# Tuning a minibinder against an archaeal HicA toxin

The target is a HicA family toxin from a type II toxin-antitoxin system, found in the DPANN group of archaea.

Target sequence: MSGKKTRDGLDLNRILCVAQEMGVEIRTGGKHPYNLNYKGMRPCPIATSTHAKKMVVPWMAEATGLERTNLYQAIRRGYLN

The starting design is a helical minibinder of 64 residues: MSKTQRKAIRAAKRRLRKEGPYVFGSPPDMLEWIKETFGLSDEEAHDAFDVVYDEMEELIAALQ

Structure prediction before any mutation:
Amino acid sequence: MSGKKTRDGLDLNRILCVAQEMGVEIRTGGKHPYNLNYKGMRPCPIATSTHAKKMVVPWMAEATGLERTNLYQAIRRGYLN
Amino acid sequence: MSKTQRKAIRAAKRRLRKEGPYVFGSPPDMLEWIKETFGLSDEEAHDAFDVVYDEMEELIAALQ
Repeated sequence: MSGKKTRDGLDLNRILCVAQEMGVEIRTGGKHPYNLNYKGMRPCPIATSTHAKKMVVPWMAEATGLERTNLYQAIRRGYLN
Repeated sequence: MSKTQRKAIRAAKRRLRKEGPYVFGSPPDMLEWIKETFGLSDEEAHDAFDVVYDEMEELIAALQ
């Protein structure tokens, strides 16, 4: 069963799984279906209109210090480790 | 793309070129600036952001 995808075709559920693994808080019920939260950073929106490679991946890299390429591939496979 | 979206893109690109590729901060900060400054809907702002982000990344690449 397919889930919802971002504008650039990344699975929303997989993004959330990687975020959870990294200790990023996931909030719902705001202006967007999901927002990623990390202390000291502006919340990152995730919706089907979001281009994850341009919005989410750079945000996650800033939050964790991990390389953008590694994060992108982790999202594609659905897990970090 | 709407006239307002095009105006937002031009304005954002102008700031990037004059003040540097980090002027807006993180991608969500840039999205918020585009959306709030020009009164765009969420979807309109994401569309404009897509275009502006490519310019930002080109400018970053040029610094290296």

The site on the target combines a helical patch (Lys54, Met55, Pro58 and Trp59) with strand residues Cys44 and Pro45. It also takes in Arg68, in a helix, and loop residues including Arg7, His32, Arg42, Ser49, Thr50 and His51. The binder meets this partly nonpolar, partly positive surface with its second and third helices.

Every structure and outcome here comes from computation, and none has been measured. Each step makes one change to the incumbent, meaning the best design so far.

## 1. What does Met56Lys do in helix 3?

Prediction: The change is expected to enhance affinity greatly. Neither methionine nor lysine keeps a lasting contact with the target here, although binder Pro28 now also rests against target Pro43. A charged side chain may suit this position better than a greasy one, but the contacts leave the size of the gain unexplained. Met56Lys becomes the incumbent.

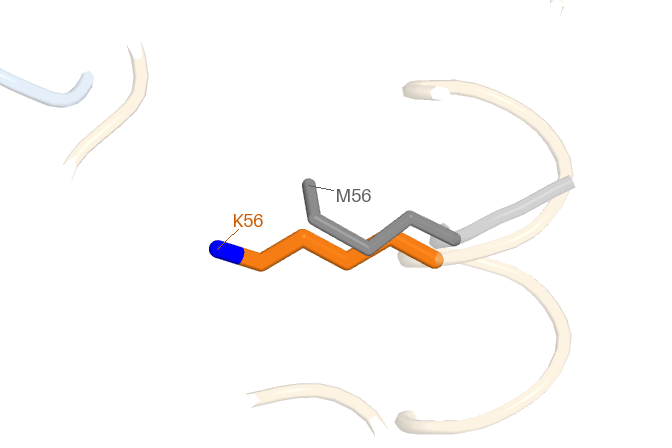
Met56Lys, with the old side chain in gray and the new in orange; target residues, blue in close-ups, are too distant to appear here. In every panel, a dashed line is a polar contact in that particular model; the discussion ignores those that don't recur across predictions.

## 2. How does Glu36Thr fare in helix 2?

Prediction: It is predicted to weaken binding sharply, and the incumbent stands. Binder Glu36 has no stable partner on the target, yet the threonine variant cannot be placed with confidence. Threonine branches close to the backbone and is less comfortable in helices, so the cost may lie in the binder's own fold.

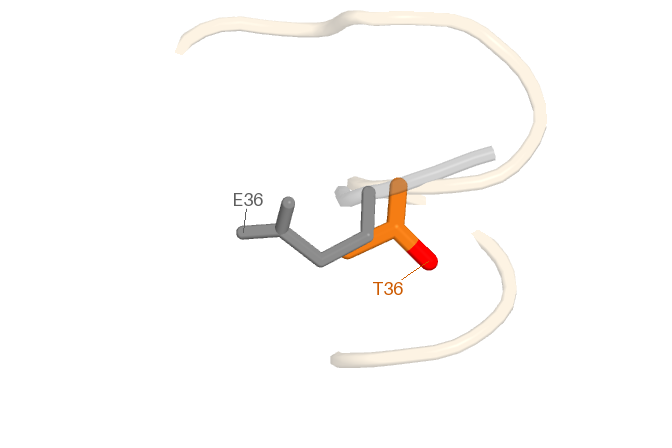
Glu36Thr, with no target residue near enough to draw.

## 3. Does the extra length of Asp29Glu matter?

Prediction: This step is expected to reduce affinity substantially, so aspartate stays. In binder helix 2, Asp29 lies against target Arg42 and forms a salt bridge with it. Glutamate offers the same charge on a longer arm, but gives no reliable complex. The position of the charge seems to count as well as its sign.

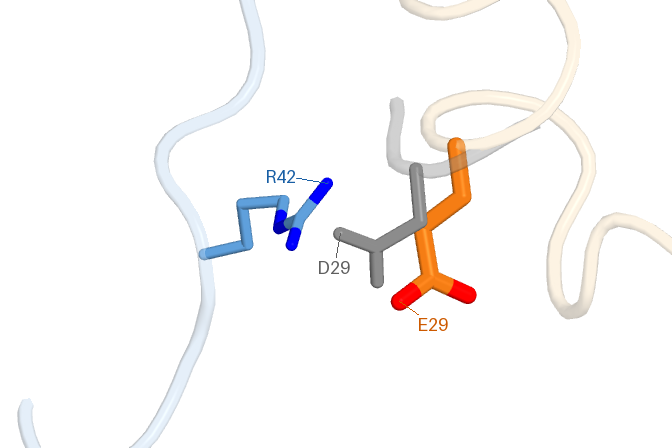
Asp29Glu beside target Arg42.

## 4. What follows from His46Asn in helix 3?

Prediction: Asparagine is predicted to weaken binding and is not kept. Binder His46 sits against target Ser49 and Thr50 and hydrogen bonds to Thr50. Asn46 makes a hydrogen bond to Ser49 instead and loses the packing. The small amide probably covers this loop less well than the ring does.

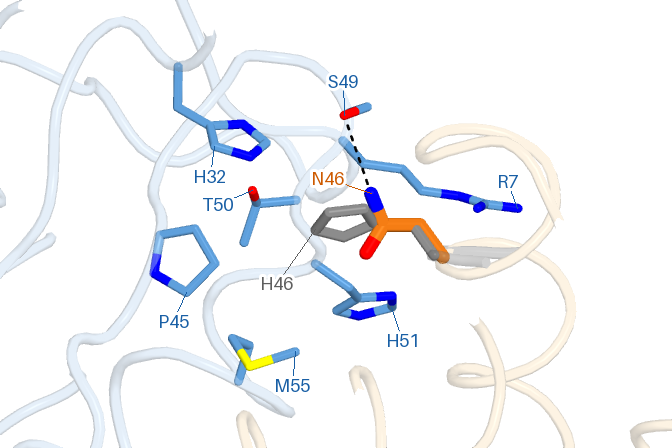
His46Asn among target residues including Ser49, Thr50 and His51.

## 5. What happens when Pro28Ala removes a ring?

Prediction: The change is expected to reduce affinity by a wide margin, and proline remains. From binder helix 2, Pro28 nestles among target Arg42, Pro43, Cys44, Pro45, Met55 and Trp59. With alanine, no convincing bound arrangement emerges. A methyl group likely underfills this largely nonpolar patch, and the backbone also loses proline's restraint.

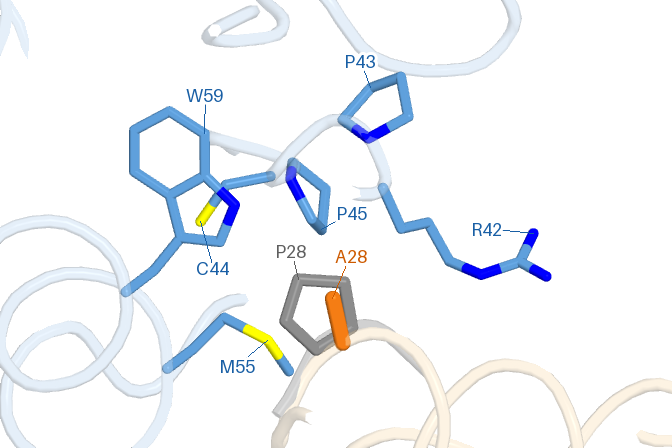
Pro28Ala, overlaid on the earlier design's pose, with target Arg42, Pro43, Cys44, Pro45, Met55 and Trp59.

## 6. Where does Glu32Ser lead?

Prediction: Serine is predicted to weaken binding severely, leaving the incumbent in place. Binder Glu32, in helix 2, leans on target Arg42, whereas the serine variant has no dependable placement. Serine gives up both reach and negative charge, and this step cannot separate the two.

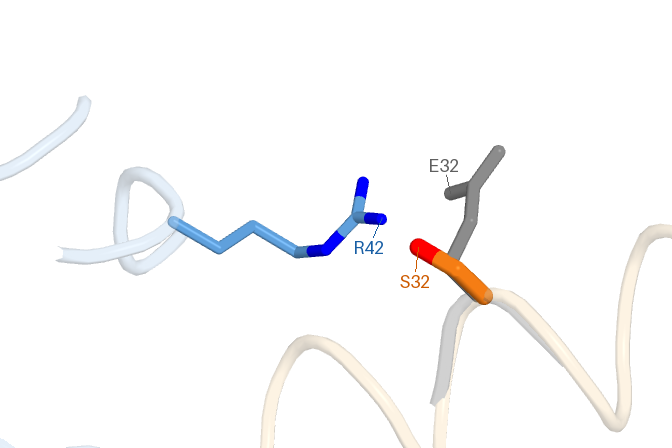
Glu32Ser next to target Arg42.

## 7. And Glu32Asp, at the same position?

Prediction: This too is expected to reduce affinity greatly, so Glu32 is retained. Binder Asp32 still touches target Arg42 and even adds a salt bridge, but binder Pro27 loses its contact with target Pro58. The shorter acid may pull the helix out of position. Together with the serine result, this suggests that glutamate's length matters and that charge alone is not enough.

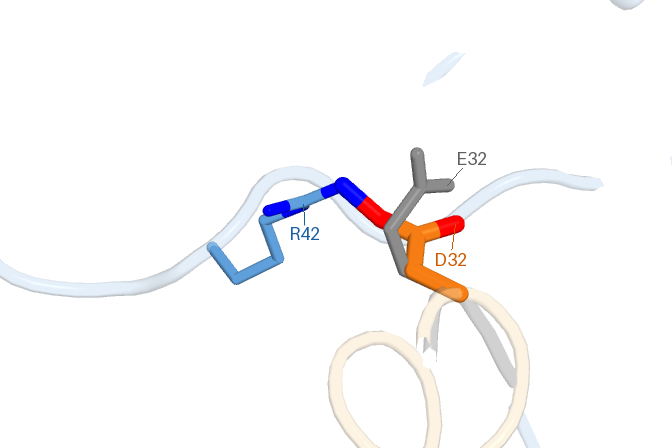
Glu32Asp with target Arg42.

## 8. How does the larger ring of Tyr53Trp perform?

Prediction: Tryptophan is predicted to weaken binding markedly and is set aside. Tyr53, in binder helix 3, lies along target Lys54 and hydrogen bonds to target Arg68. The variant yields no trustworthy complex. Tryptophan remains aromatic but is bulkier and lacks the hydroxyl, and either difference could spoil the fit.

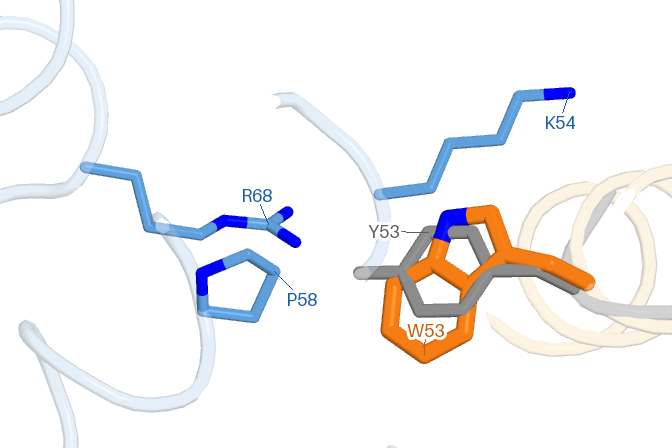
Tyr53Trp near target Lys54, Pro58 and Arg68.

## 9. What comes of Phe49Ile in helix 3?

Prediction: The swap is expected to reduce affinity steeply, and the incumbent holds. Binder Phe49 presses against target Lys54 and Met55, while with isoleucine the binder's position becomes uncertain. Both residues are hydrophobic, so the broad, flat ring is probably what suits these flexible target side chains.

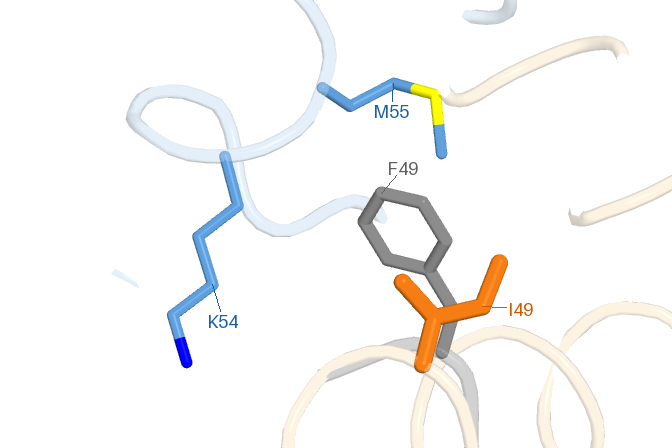
Phe49Ile, superimposed on the earlier design's pose, with target Lys54 and Met55.

## 10. What if Asp54Leu puts a nonpolar residue in helix 3?

Prediction: Leucine is predicted to weaken binding greatly and is dropped. Binder Asp54 forms a salt bridge with target Lys54, which happens to share its number. Leucine cannot pair with that charge, a plausible reason why the variant finds no well-defined place on the target.

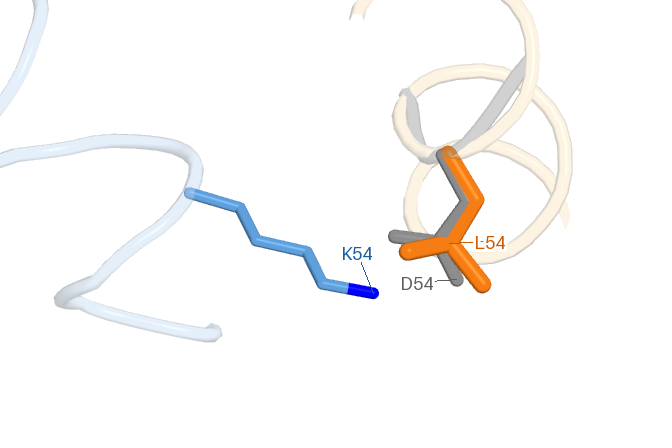
Asp54Leu, laid over the earlier design's pose, beside target Lys54.

## 11. How does the small, polar Asp54Ser compare?

Prediction: Relative to the incumbent, it is expected to reduce affinity sharply, so Asp54 stays. Serine can make hydrogen bonds but cannot reproduce the salt bridge to target Lys54, and the complex is again uncertain. Polarity without charge appears insufficient here.

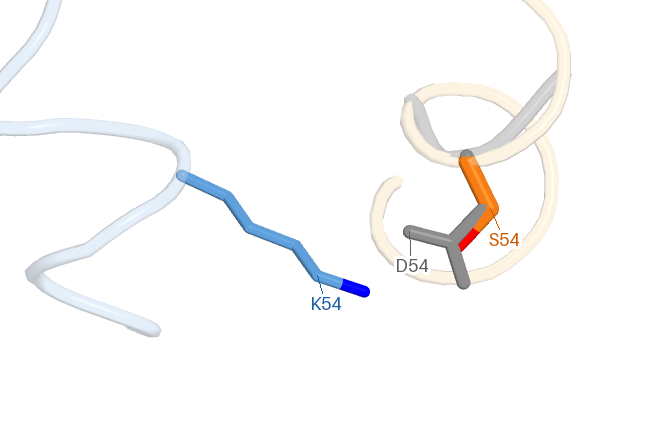
Asp54Ser, overlaid on the earlier design's pose, with target Lys54.

## 12. What is the effect of Asp29Pro in helix 2?

Prediction: This step is predicted to weaken binding substantially and is not carried forward. Proline removes the acid that pairs with target Arg42, and no reliable binding mode remains. It also follows binder Pro27 and Pro28, which may strain the backbone. Given the glutamate result, the position seems to need aspartate's particular combination of charge and length.

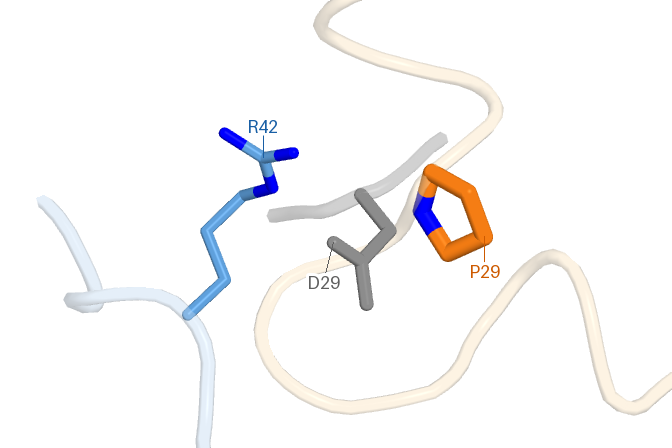
Asp29Pro, superimposed on the earlier design's pose, near target Arg42.

## 13. What does shortening an acid with Glu43Asp do?

Prediction: Aspartate is predicted to strengthen binding. In binder helix 3, Glu43 only grazes target Arg7, whereas Asp43 makes a hydrogen bond to target Ser49. The shorter, less flexible side chain plausibly holds its carboxylate where the target loop can use it. The incumbent is now Glu43Asp+Met56Lys.

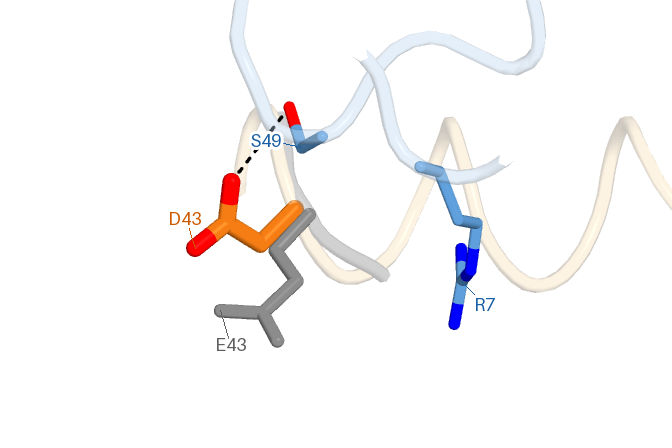
Glu43Asp with target Arg7 and Ser49.

## 14. How does a binder loop respond to Gly25Pro?

Prediction: The change is expected to enhance affinity. Neither residue has a persistent target contact, but binder Asp50 gains packing and a salt bridge with target Lys54. Proline may stiffen the loop leading into helix 2 and so adjust how the binder sits, though that link is an inference. Gly25Pro+Glu43Asp+Met56Lys takes over as incumbent.

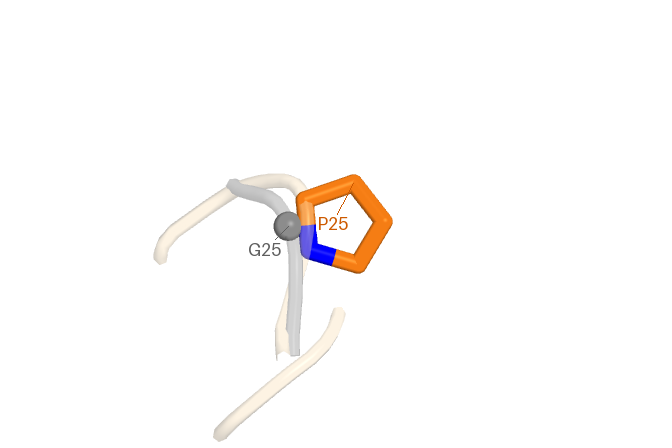
Gly25Pro, with no target residue close enough to show.

## 15. What happens when Asp47Gly removes a side chain?

Prediction: Affinity is expected to stay about the same, and the incumbent keeps Asp47. This residue in binder helix 3 has a salt bridge to target Arg7 and a hydrogen bond to target His51, while glycine merely brushes Arg7. The contacts do not explain the tolerance. Perhaps these polar interactions earn little more than it costs to strip away their water.

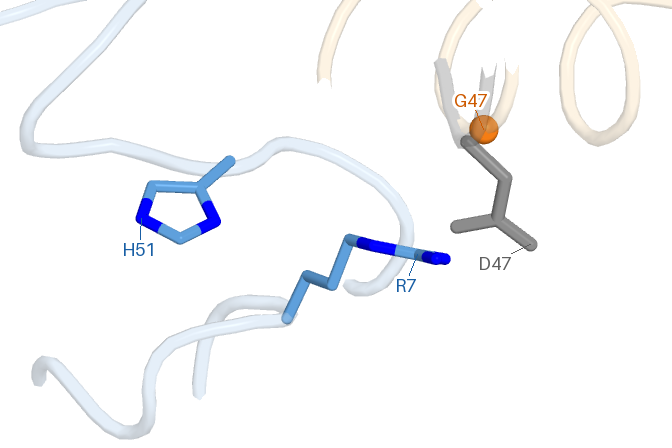
Asp47Gly alongside target Arg7 and His51.

## 16. How does Asp54Ala fare in helix 3?

Prediction: Alanine is predicted to weaken binding severely and is not adopted. Although it suits helices, it has no charge to offer target Lys54, and the variant cannot be positioned reliably. Leucine, serine and alanine differ in size and polarity, so the missing salt bridge is the likeliest shared cause.

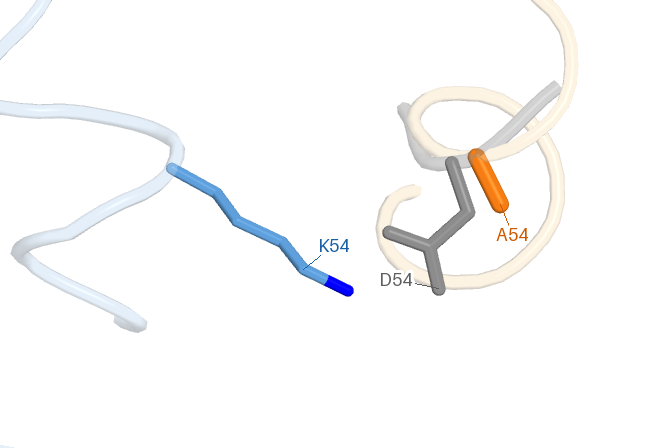
Asp54Ala next to target Lys54.

## 17. What does a positive charge from His46Lys bring?

Prediction: It is expected to reduce affinity greatly, so histidine remains. Binder His46 rests on target Ser49 and Thr50, and the lysine variant gives no credible complex. Like asparagine, lysine lacks a ring to lay against that loop. Repulsion from nearby target Arg7 may explain why it does even more harm.

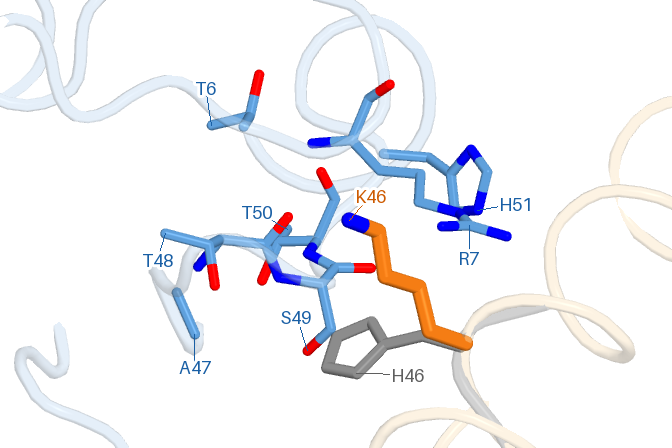
His46Lys, laid over the earlier design's pose, with target residues including Arg7, Ser49, Thr50 and His51.

## 18. What results from Ser26His in the loop before helix 2?

Prediction: Histidine is predicted to weaken binding sharply, and the incumbent is unchanged. Binder Ser26 makes only glancing contact with target Arg42, while His26 reaches target Met41 and Glu62. The added packing does not account for the loss, though accommodating the ring may disturb the neighboring binder prolines.

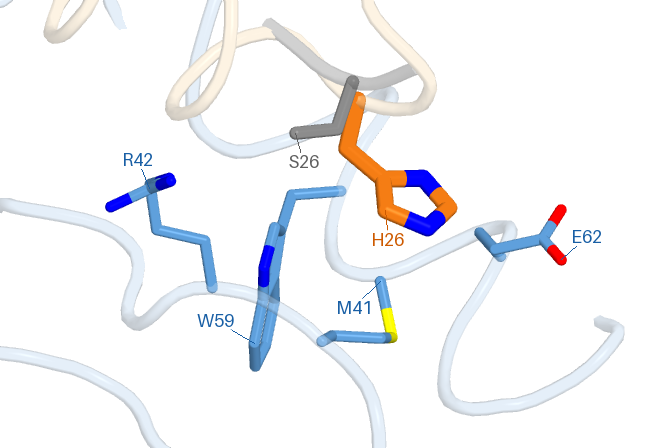
Ser26His among target Met41, Arg42, Trp59 and Glu62.

## 19. Where does Tyr53Arg lead in helix 3?

Prediction: Arginine is expected to reduce affinity substantially, so tyrosine is kept. Binder Tyr53 contacts target Lys54 and hydrogen bonds to target Arg68, whereas the variant has no clear bound position. Placing a positive charge by these two is probably unfavorable. Since neutral tryptophan also fares badly, tyrosine's shape and hydroxyl likely matter too.

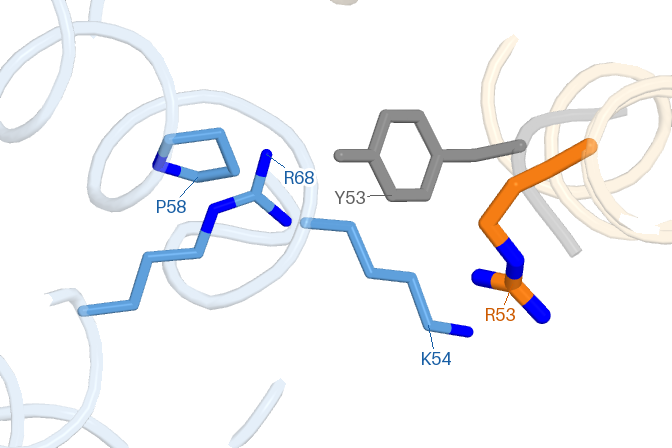
Tyr53Arg with target Lys54, Pro58 and Arg68.

## What this target wants from a binder

The best design is Gly25Pro+Glu43Asp+Met56Lys. Together these changes are predicted to strengthen binding greatly over the start, and the interface is modelled with confidence.

Final sequence: MSKTQRKAIRAAKRRLRKEGPYVFPSPPDMLEWIKETFGLSDDEAHDAFDVVYDEKEELIAALQ

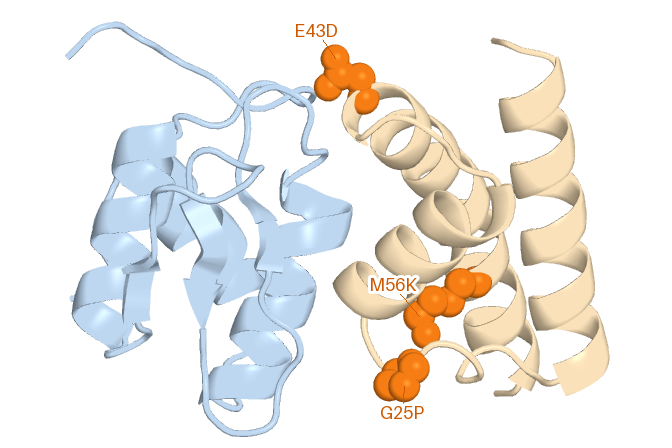
The whole final complex, with the target in pale blue, the binder in pale orange and the side chains that differ from the start as orange spheres.

The predictions favor rings of particular shapes at the heart of the interface. Binder Pro28 fits the patch around target Met55 and Trp59, and binder Phe49 covers target Lys54 and Met55. His46 lies on the target's Ser49 and Thr50, while Tyr53 spans its Lys54 and Arg68. Binder Pro27 and Leu31 add nonpolar contact, though no step tests them.

Around those rings, the predictions favor acids of suitable length: binder Asp29 and Glu32 at target Arg42, Asp43 at target Ser49, and Asp54 at target Lys54. Binder Asp50 and Glu57 also form salt bridges but are untested, and Asp47 appears dispensable. Away from direct contact, the preferred binder residues are Pro25, Glu36 and Lys56.

The changes to avoid, on this computed evidence, are reshaping the tested rings, neutralizing Asp54, lengthening Asp29, shortening Glu32, enlarging Ser26 to histidine, and placing positive charge at binder positions 46 or 53. A new contact is not enough to recommend a change, since even an added salt bridge can accompany much weaker predicted binding.